The target is A2057_02565, a UPF0102 family protein from the Bacteroidota/Chlorobiota group. Its binding site spans a long loop, the lysine-rich start of the following helix, several strands and the C-terminal tail.

Target sequence: MNTKQFGDEGEEIAVELLEEKGYKIIERNYRFGKGEIDIIAMDPETNFTVFIEVKSRKNLEFGDPVYAITKNKIKQIKRMAELYLYDKEIKEIDCRFDVITVLLRGKQKPIVEHYVNAFM

The starting design is an 88-residue helical minibinder: QLLTERDLETFIDAGTEDTPTEAARELKENGAAEELLALVEKLEPEDRKAFIGYLFAYAEALEQGDEEREERLKRAAREILRRAAEAQ

Here is the predicted structure of the unmutated complex.
Amino acid sequence: MNTKQFGDEGEEIAVELLEEKGYKIIERNYRFGKGEIDIIAMDPETNFTVFIEVKSRKNLEFGDPVYAITKNKIKQIKRMAELYLYDKEIKEIDCRFDVITVLLRGKQKPIVEHYVNAFM
Amino acid sequence: QLLTERDLETFIDAGTEDTPTEAARELKENGAAEELLALVEKLEPEDRKAFIGYLFAYAEALEQGDEEREERLKRAAREILRRAAEAQ
């Protein structure tokens, strides 16, 4: 049994949504140091590189961001994106930051929402 | 059942804070956090999407240090929660 895959259920749902919309998945779980970007994809309509944070809800834990992300997380994602763009020689004007939220409801269909340009 | 203005503000801030505050801990211990989460889940889809969008924008305003945007966005998010709580 792969317990890491249970923790990634929301990410799989997000990937399916993105692929249904025609996005090309470039990277998953891109890591540098202590930072991570959940999904890096290409939007077929704009050819933008899209950095996507997936917020999946399983349990409310004390102090956890439930429906939002912290300012420090935004700063981390922007820093990680900058390093990625530099490494791949992609211009910053050709990128975007999105958030996908996934509410897991046991046996019911999950509620999935895609927030384009969630932050800049 | 007695959600205060401070409870609403603490709940909104808890989504954007890296380290739990004493207020956020109290919110969880007294059950208000679970009640507010239930309120968000019961919002009409358009209101829920707006609330979550305000939280993302609020977190960005905090990251940028834009105090006027911070206050406006937090107030907008809080108003959605207040209306939902009053409708129960």

Every structure and change in binding described here is a computational prediction, not an experimental observation.

At the outset, the binder lays helix 4 across the site, from target Tyr67 and Tyr115 to target Lys71 and Lys78. Helices 2 and 3 meet the long loop, and binder Asp18 hydrogen-bonds to target Thr70 and Asn72. Each mutant is made from, and compared with, the best design so far, which we call the incumbent.

L37F changes a helix 3 leucine that only grazes target Arg57, Leu60 and Tyr67. In the prediction, this variant seems to bind less strongly than the incumbent. It cannot be placed reliably on the target, so we can only suspect that the rigid ring fits awkwardly against the loop.

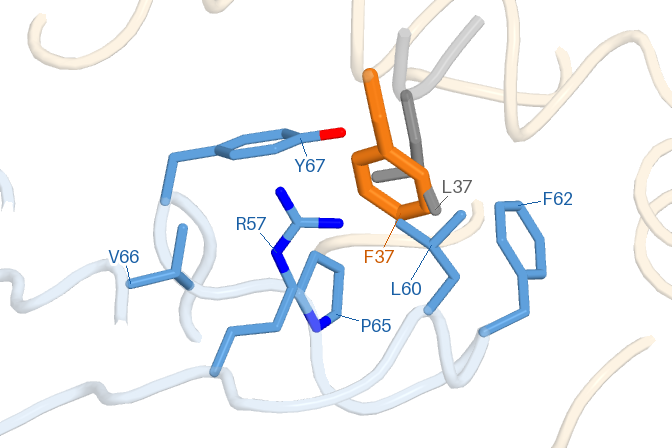
L37F near target Leu60, Phe62 and Tyr67, with the old side chain gray, the new one orange and target residues blue. Dashes in these pictures mark polar contacts in a single prediction; the text goes by what most predictions agree on, which may be fewer bonds.

E26D shortens a helix 2 glutamate that has no lasting contact with the target. It yields a binder predicted to grip far less firmly than the incumbent, with no dependable binding geometry. Contacts do not explain this, though aspartate is a poorer helix former and may unsettle helix 2.

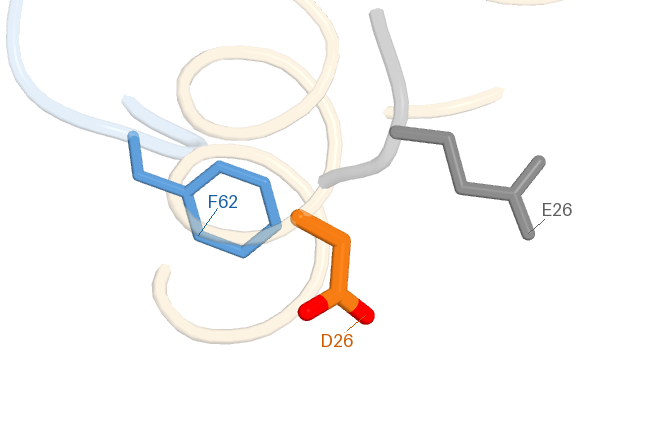
E26D superimposed on the incumbent's pose, with target Phe62.

V40Y+F56I+E60W+E63Q alters helices 3 and 4. Binder Val40 rests on target Tyr67, and Phe56 on target Ala68, Val99, Tyr115 and Ala118. Binder Glu60 lies against target Phe119 and Met120, hydrogen-bonding to the latter's backbone, while Glu63 forms a salt bridge with target Lys78. The calculation places this mutant far below the incumbent, and no convincing complex emerges. Added bulk and lost polar bonds could both matter, but their effects cannot be separated.

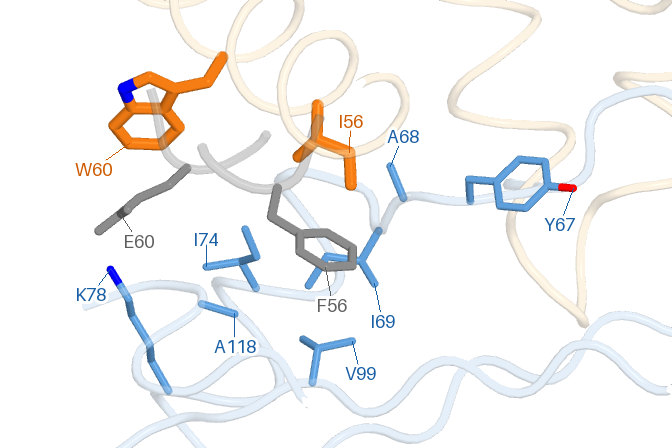
E60W and F56I overlaid on the incumbent's pose, among target Tyr67, Lys78, Val99 and Ala118.

In R25N+K28R+L55V+E60L, the original Arg25 makes no regular contact, Lys28 leans on target Phe62, Leu55 on target Tyr67, and Glu60 holds the target's tail. The variant appears to bind far less strongly than the incumbent when modelled, and its placement is uncertain. Leucine cannot reproduce the glutamate's hydrogen bond, which is one possible cause among several.

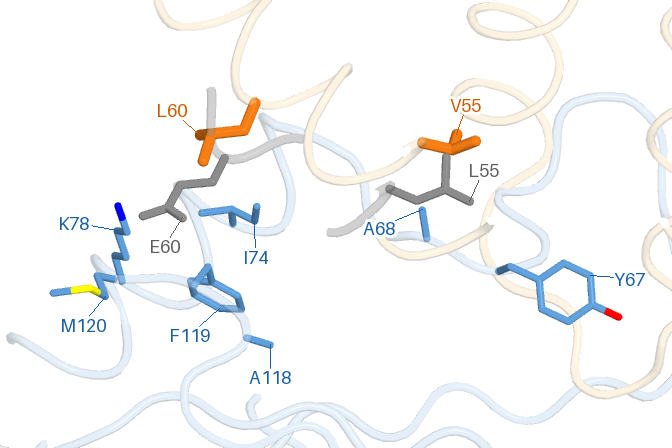
E60L and L55V on the incumbent's pose, with target Tyr67, Ala68, Phe119 and Met120.

T21M+E41R+R48V+E60T also replaces binder Glu60. Of the other binder residues, Thr21 sits in a loop without a steady partner, Glu41 on helix 3 hydrogen-bonds to target Tyr67, and Arg48 on helix 4 brushes target Tyr115. The resulting binder is expected to hold the target far less firmly than the incumbent. There is no trustworthy pose to inspect, but disturbing the hydrogen bonds of both glutamates is a plausible cost.

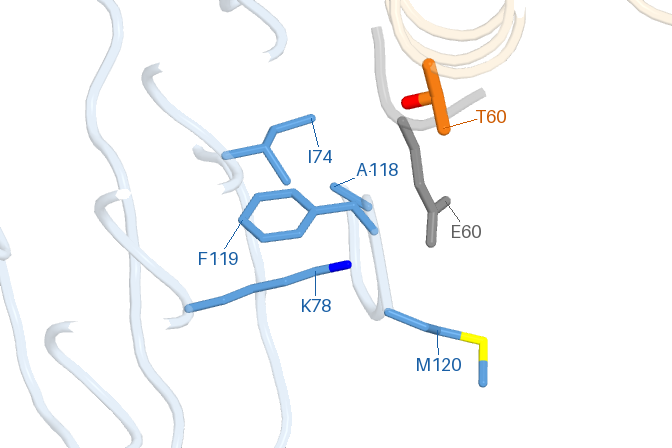
E60T superimposed on the incumbent's pose, beside target Lys78, Phe119 and Met120.

P20T replaces a binder loop proline that does not consistently touch the target. Its computed binding falls far below the incumbent's, and its orientation is unresolved. No direct contact accounts for that. Proline restricts the backbone, so it may brace the loop that presents binder Asp18 to the target.

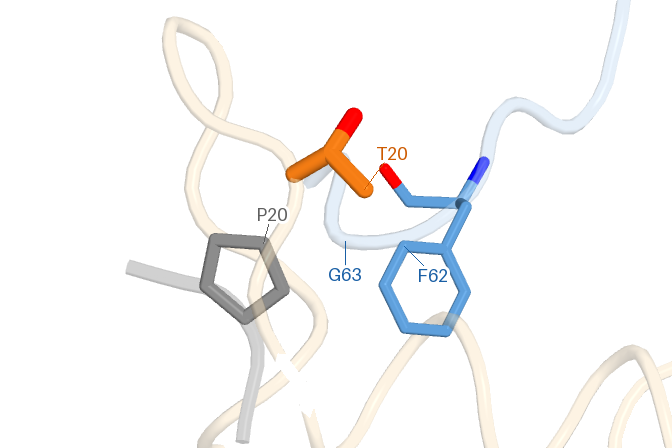
P20T overlaid on the incumbent's pose, with target Phe62 and Gly63.

R25K keeps the positive charge at a helix 2 position with no regular target partner. This variant is predicted to bind far less strongly than the incumbent, and it finds no reliable pose. Again the contacts offer no explanation. Arginine may serve the binder's own fold in a way that neither lysine nor the earlier asparagine can.

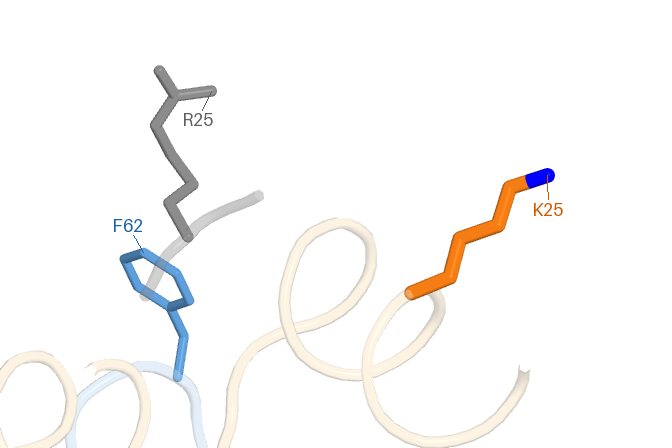
R25K on the incumbent's pose, with target Phe62.

L55Q puts an amide in place of the helix 4 leucine that rests on target Tyr67. It yields a binder modelled to grip more firmly, which becomes the incumbent. Gln55 only skims target Tyr67 and Ala68, so its own packing hardly explains the gain. A polar group may suit this partly covered spot, or let its neighbours settle: binder Phe56 now also reaches target Tyr67 and Ile69.

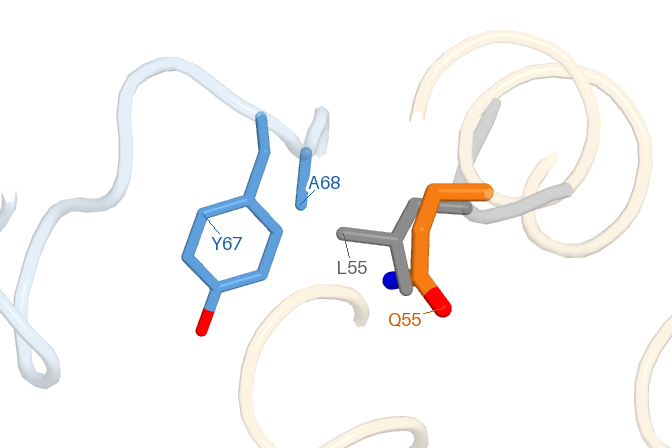
L55Q beside target Tyr67 and Ala68.

F11A+K28G+A59L+L62V spans several helices. Binder Phe11, on helix 1, contacts target Phe62 and Tyr67, and Lys28 shares that phenylalanine; on helix 4, Ala59 meets target Ile69 and Leu62 meets target Lys71. Modelling ranks the mutant far below the incumbent, without a credible complex. It may both uncover target Phe62 and crowd target Ile69, though no mutation is tested alone.

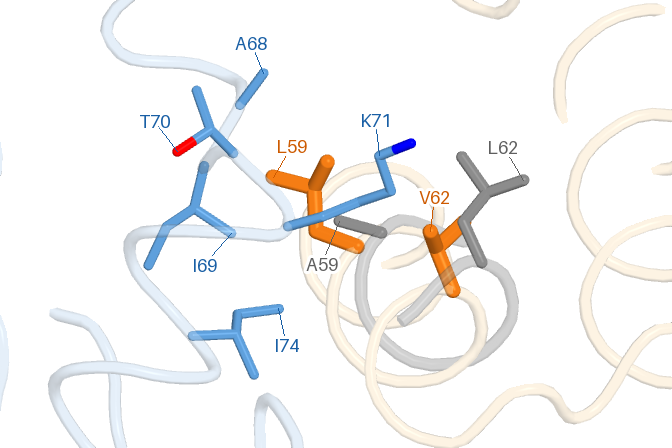
A59L and L62V overlaid on the incumbent's pose, near target Ile69, Lys71 and Ile74.

F56I, now by itself, removes the helix 4 ring that sits among target Tyr67, Ala68, Ile69, Val99, Tyr115 and Ala118. By prediction, the variant seems to bind about as strongly as the incumbent, which stays. Ile56 keeps only target Val99 and Ala118, and binder Ala59 loses target Ile69. A smaller hydrophobic group apparently suffices here, which suggests that F56I alone was not what sank the earlier combination.

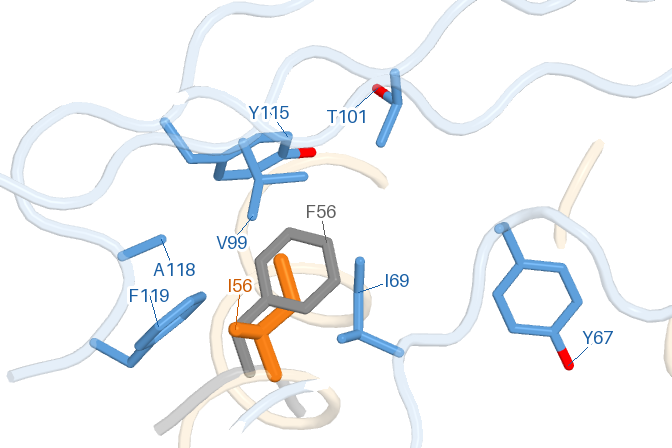
F56I among target Tyr67, Ile69, Val99, Tyr115 and Ala118.

L37Y returns to the helix 3 leucine, which in this incumbent nestles against target Leu60, Glu61, Phe62 and Tyr67. It gives a binder expected to grip about as firmly, and is not carried forward. Tyr37 lies on target Pro65 instead, while binder Phe11, Ala14 and Ala24 all leave target Phe62. The new contact may offset those losses, but neither aromatic residue tried here improves on leucine.

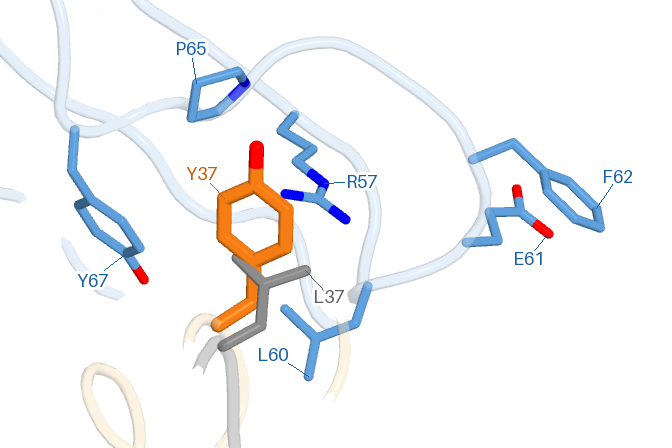
L37Y with target Leu60, Phe62, Pro65 and Tyr67.

I52V trims a carbon from the helix 4 residue that contacts target Tyr67 and Tyr115. The calculation places it above the incumbent, so it is kept alongside L55Q. Val52 touches the same tyrosines. Presumably the smaller branched side chain preserves the hydrophobic contact while letting the helix sit more comfortably against their rings.

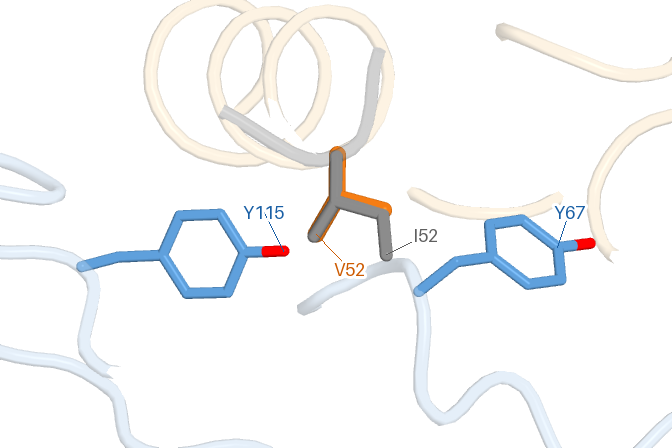
I52V against target Tyr67 and Tyr115.

L62Y puts an aromatic ring where the binder's leucine lies along target Lys71. The modelled variant appears to bind far less strongly than the incumbent. Tyr62 still meets the lysine, and binder Val40 gains contact with target Tyr67, but binder Phe11 and Leu37 lose that tyrosine and Asp18 no longer packs against target Thr70. Such scattered changes suggest that the larger side chain shifts the whole binder.

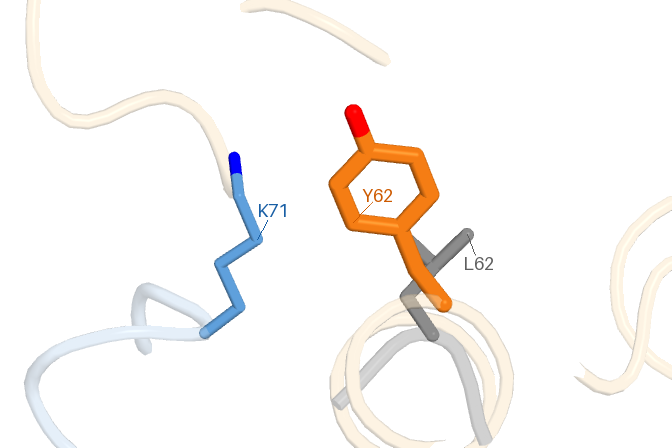
L62Y next to target Lys71.

L37I+K49W+Q55Y+L62I alters helices 3 and 4. Binder Leu37 currently touches target Phe62 and Tyr67, while Lys49 forms a salt bridge with target Glu113 and lies across target Tyr115. Binder Gln55 grazes target Tyr67 and Ala68, and Leu62 rests on target Lys71. The combination yields a far weaker predicted grip than the incumbent's, with no well-defined pose. Losing the salt bridge while adding large rings to helix 4 is a reasonable suspect, but the blame cannot be assigned.

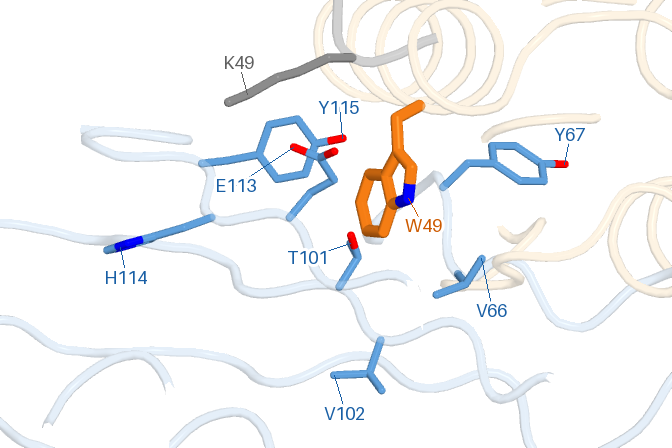
K49W superimposed on the incumbent's pose, near target Tyr67, Glu113 and Tyr115.

E60N+L62I+E63V+R82E centres on the end of helix 4. Binder Glu60 and Glu63 both pair with target Lys78 at this stage; the former also holds the target's tail, and the latter lies along target Lys71 and Lys75. Binder Leu62 touches target Lys71, and Arg82 on helix 5 has no steady contact. Computed binding puts this mutant far above the incumbent, and all its mutations are carried forward.

Asn60 now hydrogen-bonds to target Lys78 and rests on Phe119. Ile62 keeps target Lys71, Val63 fits against target Lys71, Ile74 and Lys75, and Glu82 remains unengaged. Binder Asp18 and Gln64 gain hydrogen bonds to the backbones of target Asn72 and Met120, respectively. Lysines have long hydrocarbon stems, and covering these together with target Ile74 may be worth more than exposed salt bridges. The credit nevertheless belongs to the set as a whole.

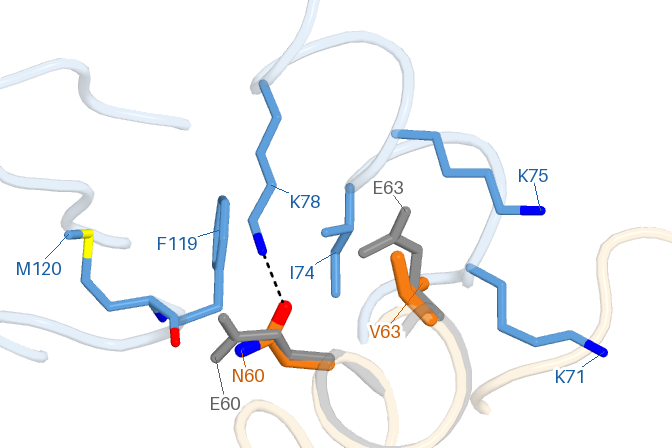
E60N and E63V with target Lys71, Ile74, Lys75, Lys78 and Phe119.

L27Y enlarges a helix 2 leucine that sits against target Phe62. The variant seems, as modelled, to bind less strongly than the incumbent. Tyr27 makes no lasting target contact, and binder Phe11, Ala14 and Lys28 also lose the phenylalanine. The tyrosine is probably too bulky to preserve the pocket around that ring.

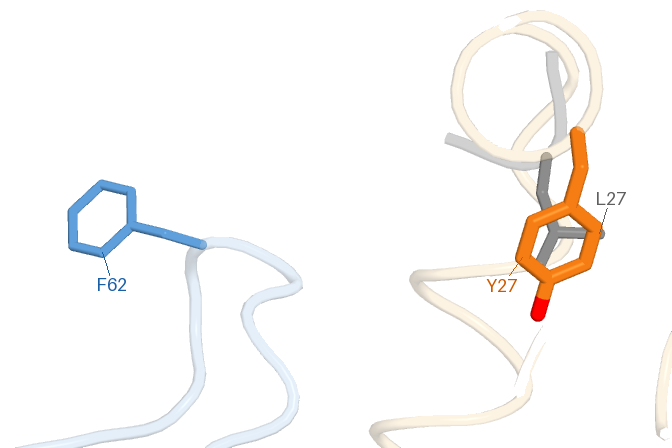
L27Y with target Phe62.

The best design of the series is therefore I52V+L55Q+E60N+L62I+E63V+R82E. Its predicted binding is far better than that of the starting design, and its interface is modelled with confidence.

Final sequence: QLLTERDLETFIDAGTEDTPTEAARELKENGAAEELLALVEKLEPEDRKAFVGYQFAYANAIVQGDEEREERLKRAAREILERAAEAQ

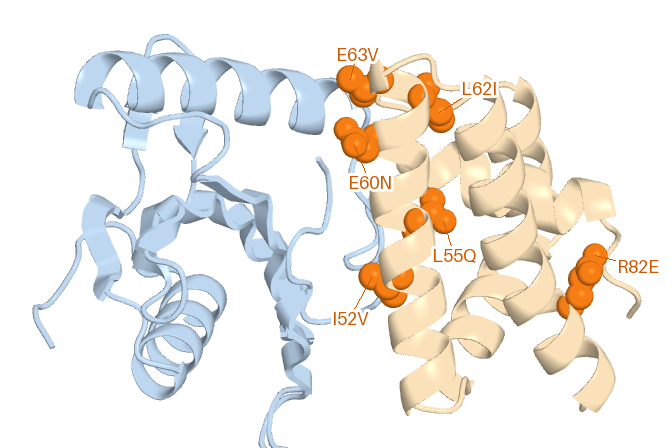
The whole final complex, with the target pale blue, the binder pale orange and side chains that differ from the start as orange spheres.

The predictions favor a binder that cups target Phe62 in a largely nonpolar pocket, here made of binder Phe11, Ala14, Ala24, Leu27, Lys28, Ala33 and Leu37. Along helix 4, they favor a small branched residue at 52 against target Tyr67 and Tyr115, glutamine over leucine at 55, and a hydrophobic residue at 56, where phenylalanine and isoleucine fare about equally. Alanine at 59 lies against target Ile69. Facing the target's lysine-rich helix, the preferred combination has a short amide at 60 and compact aliphatic side chains at 62 and 63. Polar contacts frame this surface: binder Asp18 with target Thr70 and Asn72, binder Glu17 with target Lys71, and binder Lys49 with target Glu113.

The same predictions argue against adding aromatic bulk, since tyrosine costs binding at binder positions 27 and 62 and rings bring no gain at 37. They also favor leaving binder Pro20, Arg25 and Glu26 alone. None has a steady target contact, yet a single substitution at each, even a conservative one at 25 or 26, sharply lowers the starting design's predicted binding.